Target, killer cell lectin-like receptor subfamily B member 1B allele A isoform X1 from Erpetoichthys calabaricus (possibly one domain of it): MAIKVYEGDHTQQTESIADKSNKCCPDLWVKRRKNCYYFSVNKTTWERSNWQCGSHGSQLAAAEDEEELDFLIDYCRSYLIFWIGLKRNPKEGWSWINEQLFNLSWKTQVKEDGGDCALVRKQSVQSKTCSTGFHWICKKPLEHYNPSNTTGVCRVLGSDGSG

Starting binder, a nanobody of 122 residues: QVQLQESGGGLVQPGGSLRLSCSASGSLSNLFRIGWYRQALGKQRELVANIDILGLITYIDSVKGRFTISRDNAKNMVYLQMNSLKPEDTAVYFCNAILVVNRRYGDLGSYWGQGTQVTVSS

Folding the sequences together gives this model.
């Protein structure tokens, strides 16, 4: 499948005002600011979810600030549940898979419900047993357009550029 | 559970217009995403246009400015208005809906229509 830039995080038919570059997200990945997010249709364990993200050049989503975490939670609406890249280390507590510690000053904290892996759901981040099957969120930076790539990264289709 | 039926395909000259419709036999109120895909002879199915759970609309580059996706929730209909059609738009067009089928656990189900042929030829 050819991969196209996901144009916007706004209302219908609006192109993103902030993105006039040759940077894009794969088809069905959601663009937000400088990142691409994939919200899976399938469910699997935390570890397999991260492996799935890796096969697309990404990782389970690690939130860098509260606004990003709120965005991930908002995507759940009232009923979806997604693994994120947050896991408990017995000595260090909750840390993101990008190795940053979870920020204890944030309003949203991990609600304990067993297990050492974290997910997002309605208005919360929650712990769960890592072997439980849930949807997952992958995250990667916007990619540069690559006209020679056929492996599922974004590219421009059919342009002869002769305008 | 939900059945999708496309209509509105046909033969049209280059530069012409068609409006595809996708009717759903059940409610689309629990929508994760819904969109149009197409498959030309000998090619893989590709996304054309999509509406996600937040209502954000995405088009592939080759149809931007020419195609418009919309939906009517009251009628359980999704449309694809296709203007300025080109021979390379020739394909079978499919409607796909991903719905939340179990709110307790957040289960998703994928539903496809049978497709409608669009042929752009002089």
């Amino acid at each position: 499948m050819a991969i196209k830039v996901y144009e916007g995080d706004h209302t219908q038919q609006t192109e993103s005002i902030a993105d006039k570059s040759n940077k894009c997200c794969p088809d069905l990945w959601v663009k937000r600011r400088k990142n691409c997010y994939y919200f899976s249709v399938n469910k699997t364990t935390w570890e397999r979810s991260n492996w799935q993200c890796g096969s697309h050049g990404s990782q389970l989503a690690a939130a860098e600030d509260e606004e990003e975490l709120d965005f991930l939670i908002d995507y759940c609406r009232s009923y979806l549940i997604f693994w994120i890249g947050l896991k408990r280390n017995p000595k260090e507590g909750w840390s993101w898979i990008n190795e940053q510690l979870f920020n204890l000053s944030w309003k949203t904290q991990v609600k304990e419900d067993g297990g050492d892996c974290a997910l997002v759901r309605k208005q919360s981040v929650q712990s769960k047993t890592c072997s439980t099957g849930f949807h997952w969120i992958c995250k990667k930076p916007l990619e540069h357009y690559n006209p020679s790539n056929t492996t599922g990264v974004c590219r421009v289709l059919g342009s002869d550029g002769s305008g | 559970q939900v059945q999708l039926q496309e209509s509105g395909g046909g033969l049209v000259q280059p530069g012409g217009s068609l409006r595809l419709s996708c009717s759903a036999s059940g409610s689309l109120s629990n929508l994760f995403r819904i969109g149009w895909y197409r498959q030309a002879l000998g090619k893989q199915r590709e996304l054309v246009a999509n509406i996600d759970i937040l209502g954000l609309i995405t088009y592939i580059d080759s149809v931007k400015g020419r195609f418009t996706i919309s939906r009517d929730n009251a009628k359980n209909m999704v449309y694809l208005q296709m203007n300025s059609l080109k021979p390379e738009d020739t394909a079978v067009y499919f409607c796909n809906a991903i719905l939340v089928v179990n709110r307790r656990y957040g289960d998703l189900g994928s539903y496809w229509g049978q497709g409608t042929q669009v042929t752009v030829s002089s």

The site includes a nonpolar patch around target L28 and V30, a helix carrying Y75, a loop from R77 to I81, and a region formed by V41, K43 and H135. At the start, the binder's CDR2 loop sits by target Y75, CDR3 runs from Y79 to K43, and CDR1 places its F32 against target F39, Y75 and L80. Numbering is sequential along each chain and follows no antibody scheme.

All structures and effects on binding are computed rather than measured, with each call reflecting how a structure prediction model rates the interface. Each step mutates the working design, the best binder so far.

## Step 1: V100->L

Binder V100, in CDR3, rests against target Y79. With V100->L, the predicted hold of the binder on the target is about unchanged. Leucine meets the same tyrosine, and the pose shifts to bring binder F32 against target V41. The extra carbon seems to add little to a contact that valine already makes. V100 stays.

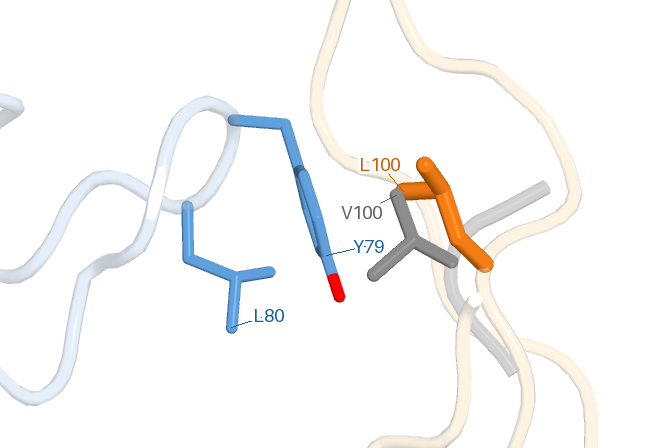
V100->L beside target Y79 and L80, with the old side chain in gray, the new one in orange and target residues in blue. These views use one predicted model apiece and draw its polar contacts as dashes; the text follows the consensus of the predictions, so the two can differ.

## Step 2: L54->Y

Binder L54, in CDR2, lies against target Y75. The computed binding call for L54->Y is greatly weakened relative to the working design. The tyrosine reaches target Y6 and R77 as well as Y75, so its contacts alone do not explain the loss. The larger, rigid ring may force a poorer seating as the pose shifts. L54 stays.

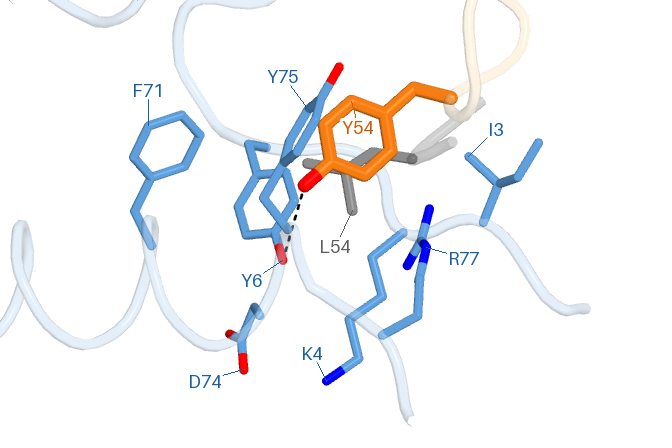
L54->Y with target residues including Y6, F71, D74, Y75 and R77.

## Step 3: L108->I

Binder L108, in CDR3, sits among target V41, L80 and H135. Taken on its own, L108->I is predicted to disfavor binding. In a shifted pose, isoleucine keeps V41 and H135 but loses L80. The two side chains are the same size, so branching closer to the backbone probably fits this spot less well. The mutation is dropped.

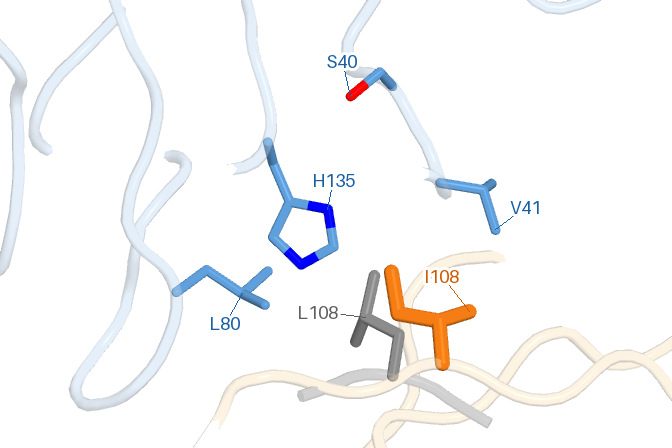
L108->I beside target S40, V41, L80 and H135.

## Step 4: L31->M, Y105->T, G106->Q

Binder L31, in CDR1, has no steady target contact. In CDR3, Y105 and G106 make backbone hydrogen bonds to target K43 and H135, respectively. For L31->M, Y105->T and G106->Q together, the model expects binding to rise.

Both backbone bonds survive a shift in pose. Binder Q106 adds hydrogen bonds to the backbone of target Y79 and I81 and lies against L80 and I81. Binder M31 grazes target Y79, and binder F32 gains target V41. The glutamine amide is a plausible contributor, since it pairs well with exposed backbone, but this step cannot assign credit. All three mutations enter the working design.

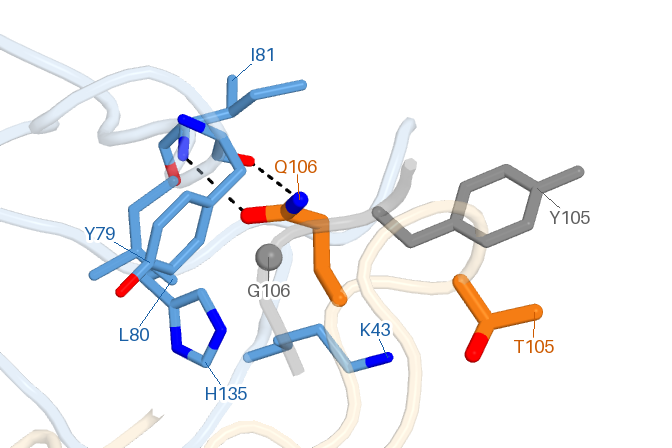
G106->Q and Y105->T with target K43, Y79, L80, I81 and H135.

## Step 5: I53->P, D107->S, L108->I

Binder I53, in CDR2, touches target Y75 and R77. In CDR3, D107 forms a salt bridge with target K43, and L108 meets target V41 and H135. As a result of I53->P, D107->S and L108->I, predicted affinity decreases sharply.

Proline keeps the same partners, serine has no steady contact, and isoleucine trades target V41 for L80. The pose shifts, and among other changes binder R33 and I98 lose their contacts. The missing salt bridge and the isoleucine, already unfavorable in step 3, are likely causes, though the effects are mixed together. The set is dropped.

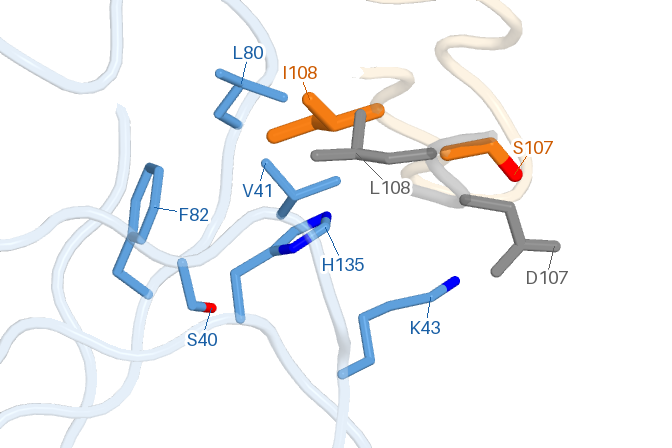
L108->I and D107->S with target S40, V41, K43, L80, F82 and H135.

## Step 6: D52->F

Binder D52, in CDR2, lies against target Y75 and hydrogen bonds to it. The binder carrying D52->F is predicted to outperform the working design in binding the target. The ring settles onto target L28 and V30. As the pose shifts, binder L56 also reaches V30, binder Q106 gains a backbone hydrogen bond to target K43, and binder I98 eases away from target V41. Covering the nonpolar patch apparently outweighs the lost hydrogen bond. F52 is carried forward.

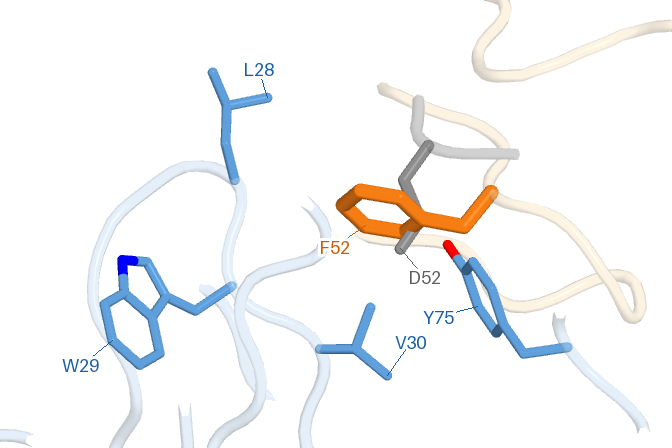
D52->F beside target L28, W29, V30 and Y75.

## Step 7: M31->L

Binder M31 now makes a backbone hydrogen bond to target Y79. With M31->L, which restores the starting residue, the modelled hold on the target loosens. The pose shifts, the bond disappears, and leucine only brushes target S78. Unbranched methionine may help the CDR1 backbone approach this target loop. The reversal supports M31 in the present background, and it stays.

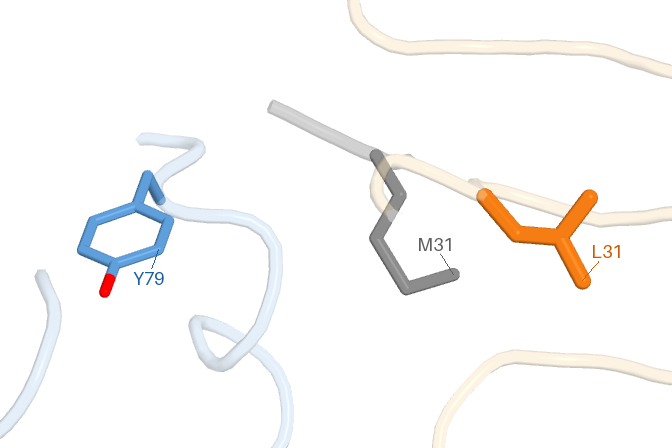
M31->L beside target Y79.

## Step 8: L108->A

Binder L108 contacts target V41 and H135. The computed call for L108->A is much weaker binding than the working design. The model cannot place this variant reliably, so there are no new contacts to read. Together with step 3, this suggests that the position needs both the bulk and the shape of leucine. L108 stays.

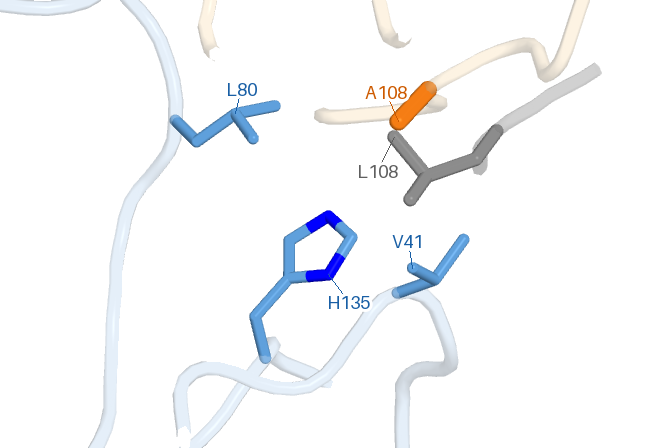
L108->A with target V41, L80 and H135.

## Step 9: I98->S

Binder I98, near the start of CDR3, makes only glancing contact with target V41. By itself, I98->S is predicted to disfavor binding strongly. No dependable binding arrangement emerges, and so faint a contact does not explain the loss. Isoleucine may brace the binder's own loops in a way that small, polar serine cannot. I98 stays.

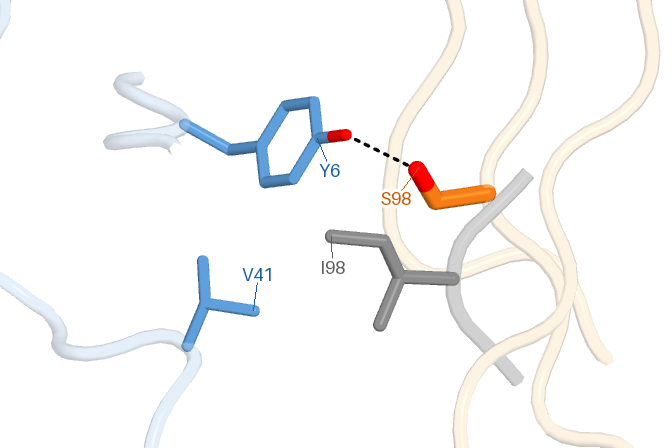
I98->S with target Y6 and V41.

## Step 10: R33->M

Binder R33, in CDR1, leans on target L28. For R33->M, the model expects binding to fall steeply. The binder's placement becomes uncertain. Methionine could in principle cover a leucine too, so the old contact is an incomplete explanation. Arginine's charge or hydrogen bonding may help organize the binding surface. R33 stays.

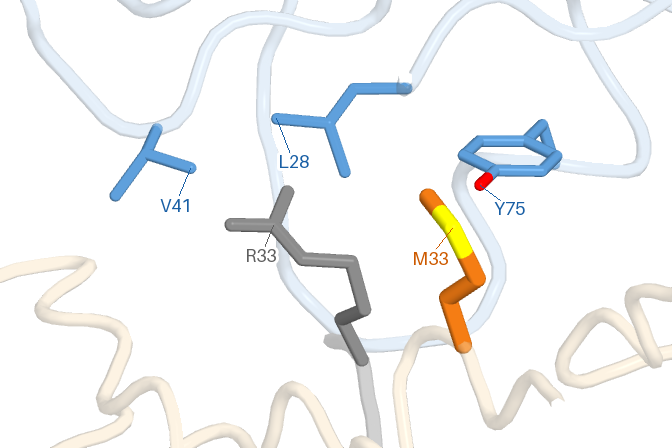
R33->M with target L28, V41 and Y75.

## Step 11: R103->L

Binder R103, in CDR3, lies along target Y79. After R103->L, predicted affinity roughly holds. Leucine keeps that contact. In the shifted pose, binder N30 also meets Y79, while binder Q106 loses its backbone bond to target K43. A positive charge seems unnecessary here, but with no clear gain the working design keeps R103.

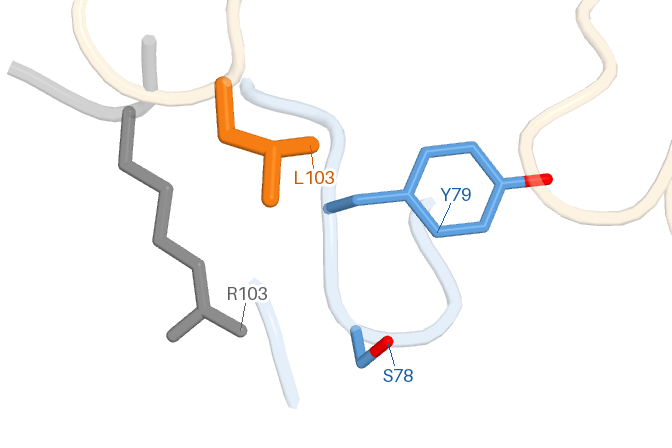
R103->L beside target S78 and Y79.

## Step 12: M31->V, R103->G, T105->V

Binder M31 and T105 make backbone hydrogen bonds to target Y79 and K43, respectively, and binder R103 touches Y79. The variant carrying M31->V, R103->G and T105->V is expected to bind far less well than the working design. The model finds no trustworthy placement for it. Valine could disturb either backbone bond, and glycine removes a contacting side chain while making CDR3 more flexible, but no single cause is isolated. The set is dropped.

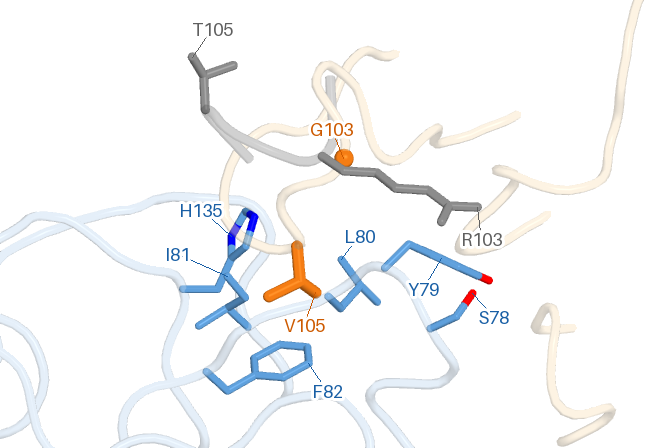
T105->V and R103->G, laid onto the earlier design's pose, with target S78, Y79, L80, I81, F82 and H135.

## Step 13: I53->P

Binder I53 still rests against target Y75 and R77. With I53->P alone, the predicted hold on the target tightens. Proline keeps both partners. The pose shifts so that binder L56 gains target Y75 and binder N30 gains target Y79, while binder V100 leaves target L80 and binder Q106 loses its bond to target K43.

Proline may fix CDR2 in a shape that suits the helix. The loss in step 5 therefore probably comes from the other mutations or from the combination. P53 is carried forward.

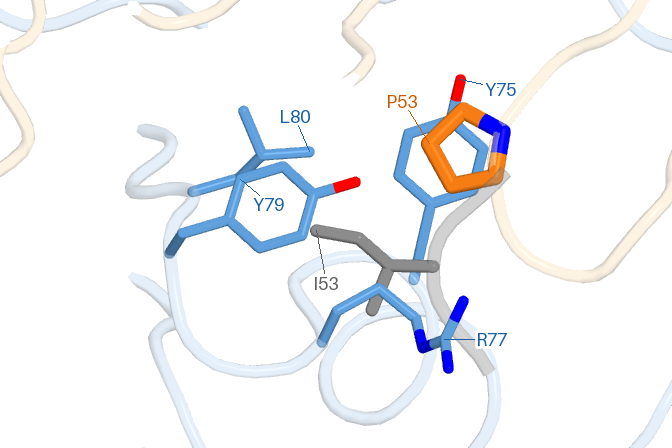
I53->P with target Y75, R77, Y79 and L80.

## Step 14: R103->W

Binder R103 remains against target Y79. For R103->W, the computed binding call is greatly weakened relative to the working design. Tryptophan still touches Y79, but the pose shifts: binder V100 regains target L80 and binder L54 loses target Y6. Since leucine is tolerated in step 11, the bulky ring is a likelier cause than the lost charge. R103 stays.

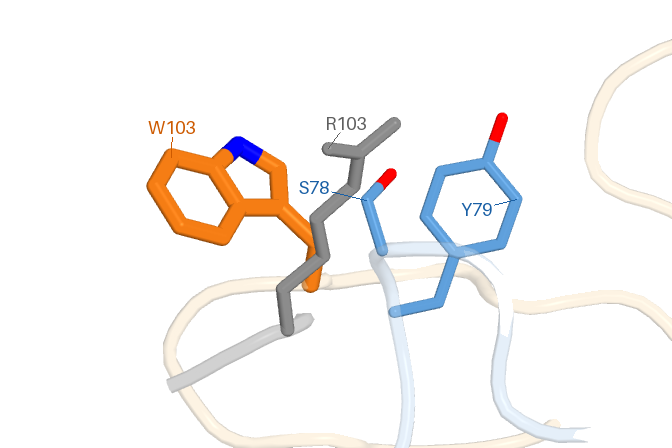
R103->W beside target S78 and Y79.

## Step 15: N30->Q

Binder N30, in CDR1, touches target Y79. Taken on its own, N30->Q appears binding-neutral in the prediction. Glutamine makes the same contact, suggesting that the longer amide fits but finds nothing more to engage. The working design keeps N30.

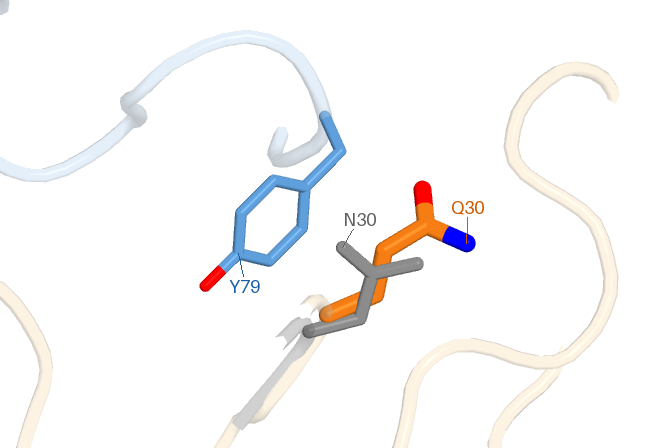
N30->Q beside target Y79.

## Step 16: L54->V, V100->L, Q106->R

Binder L54 now nestles among target Y6, F71, D74, Y75 and R77, and binder V100 meets target Y79. Binder Q106 hydrogen bonds to the backbone of target Y79 and I81 and also contacts L80 and H135. For L54->V, V100->L and Q106->R together, the model expects binding to fall sharply.

Valine keeps only Y75 and R77, leucine keeps Y79, and binder L56 loses target V30. Arginine bonds to the backbone of target S78 and Y79 but brings its positive charge near target R121. Thinner CDR2 packing and charge repulsion are both plausible causes. V100->L is less suspect, being neutral in the earlier background of step 1. The set is dropped.

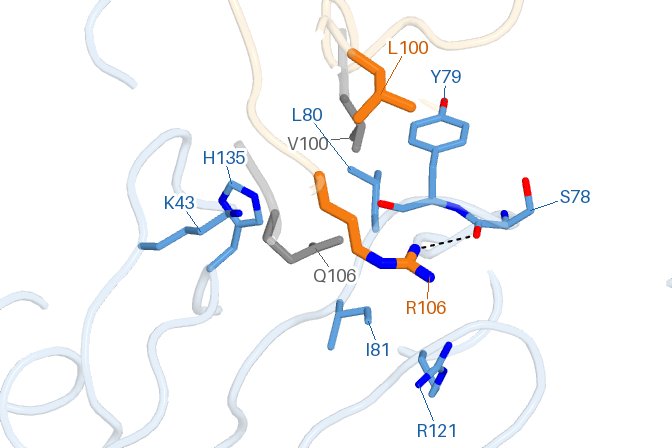
Q106->R and V100->L with target residues including S78, Y79, I81, R121 and H135.

## The resulting design and what the target favors

The best design is the working design from step 13: QVQLQESGGGLVQPGGSLRLSCSASGSLSNMFRIGWYRQALGKQRELVANIFPLGLITYIDSVKGRFTISRDNAKNMVYLQMNSLKPEDTAVYFCNAILVVNRRTQDLGSYWGQGTQVTVSS

It carries L31->M, D52->F, I53->P, Y105->T and G106->Q. Its predicted binding is far better than that of the starting binder, and its interface is modelled with confidence.

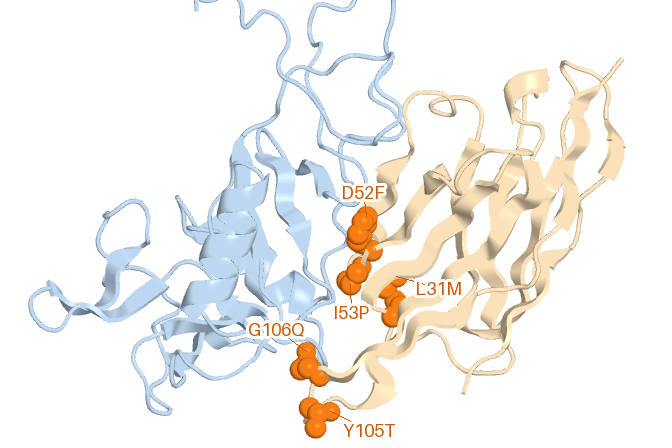
The whole final complex, with the target in pale blue, the binder in pale orange and the side chains that differ from the start as orange spheres.

In CDR2, the predictions favor a nonpolar face over target V30 and the Y75 helix: phenylalanine at 52, proline at 53 and leucine at 54, with L56 alongside. In CDR1, they favor methionine over leucine at 31 and arginine over methionine at 33. Binder F32 lies in a largely hydrophobic cluster around target F39, V41, L80 and F82, though no step tests it.

In CDR3, they favor leucine at 108 against target V41 and H135, and isoleucine at 98 despite its minimal contact. The best design also pairs a neutral amide at 106 with the target loop's backbone, and both an acid at 107 and the backbone at 105 with target K43. These three positions are only changed in combinations, so their separate worth is uncertain.

Around target Y79, binder positions 30, 100 and 103 accept modest substitutions without gain. The predictions argue against large aromatic rings at 54 or 103, small side chains at 98 or 108, and isoleucine at 108. Less certainly, they also argue against shortening 54, removing the acid at 107, or placing a positive charge at 106 near target R121.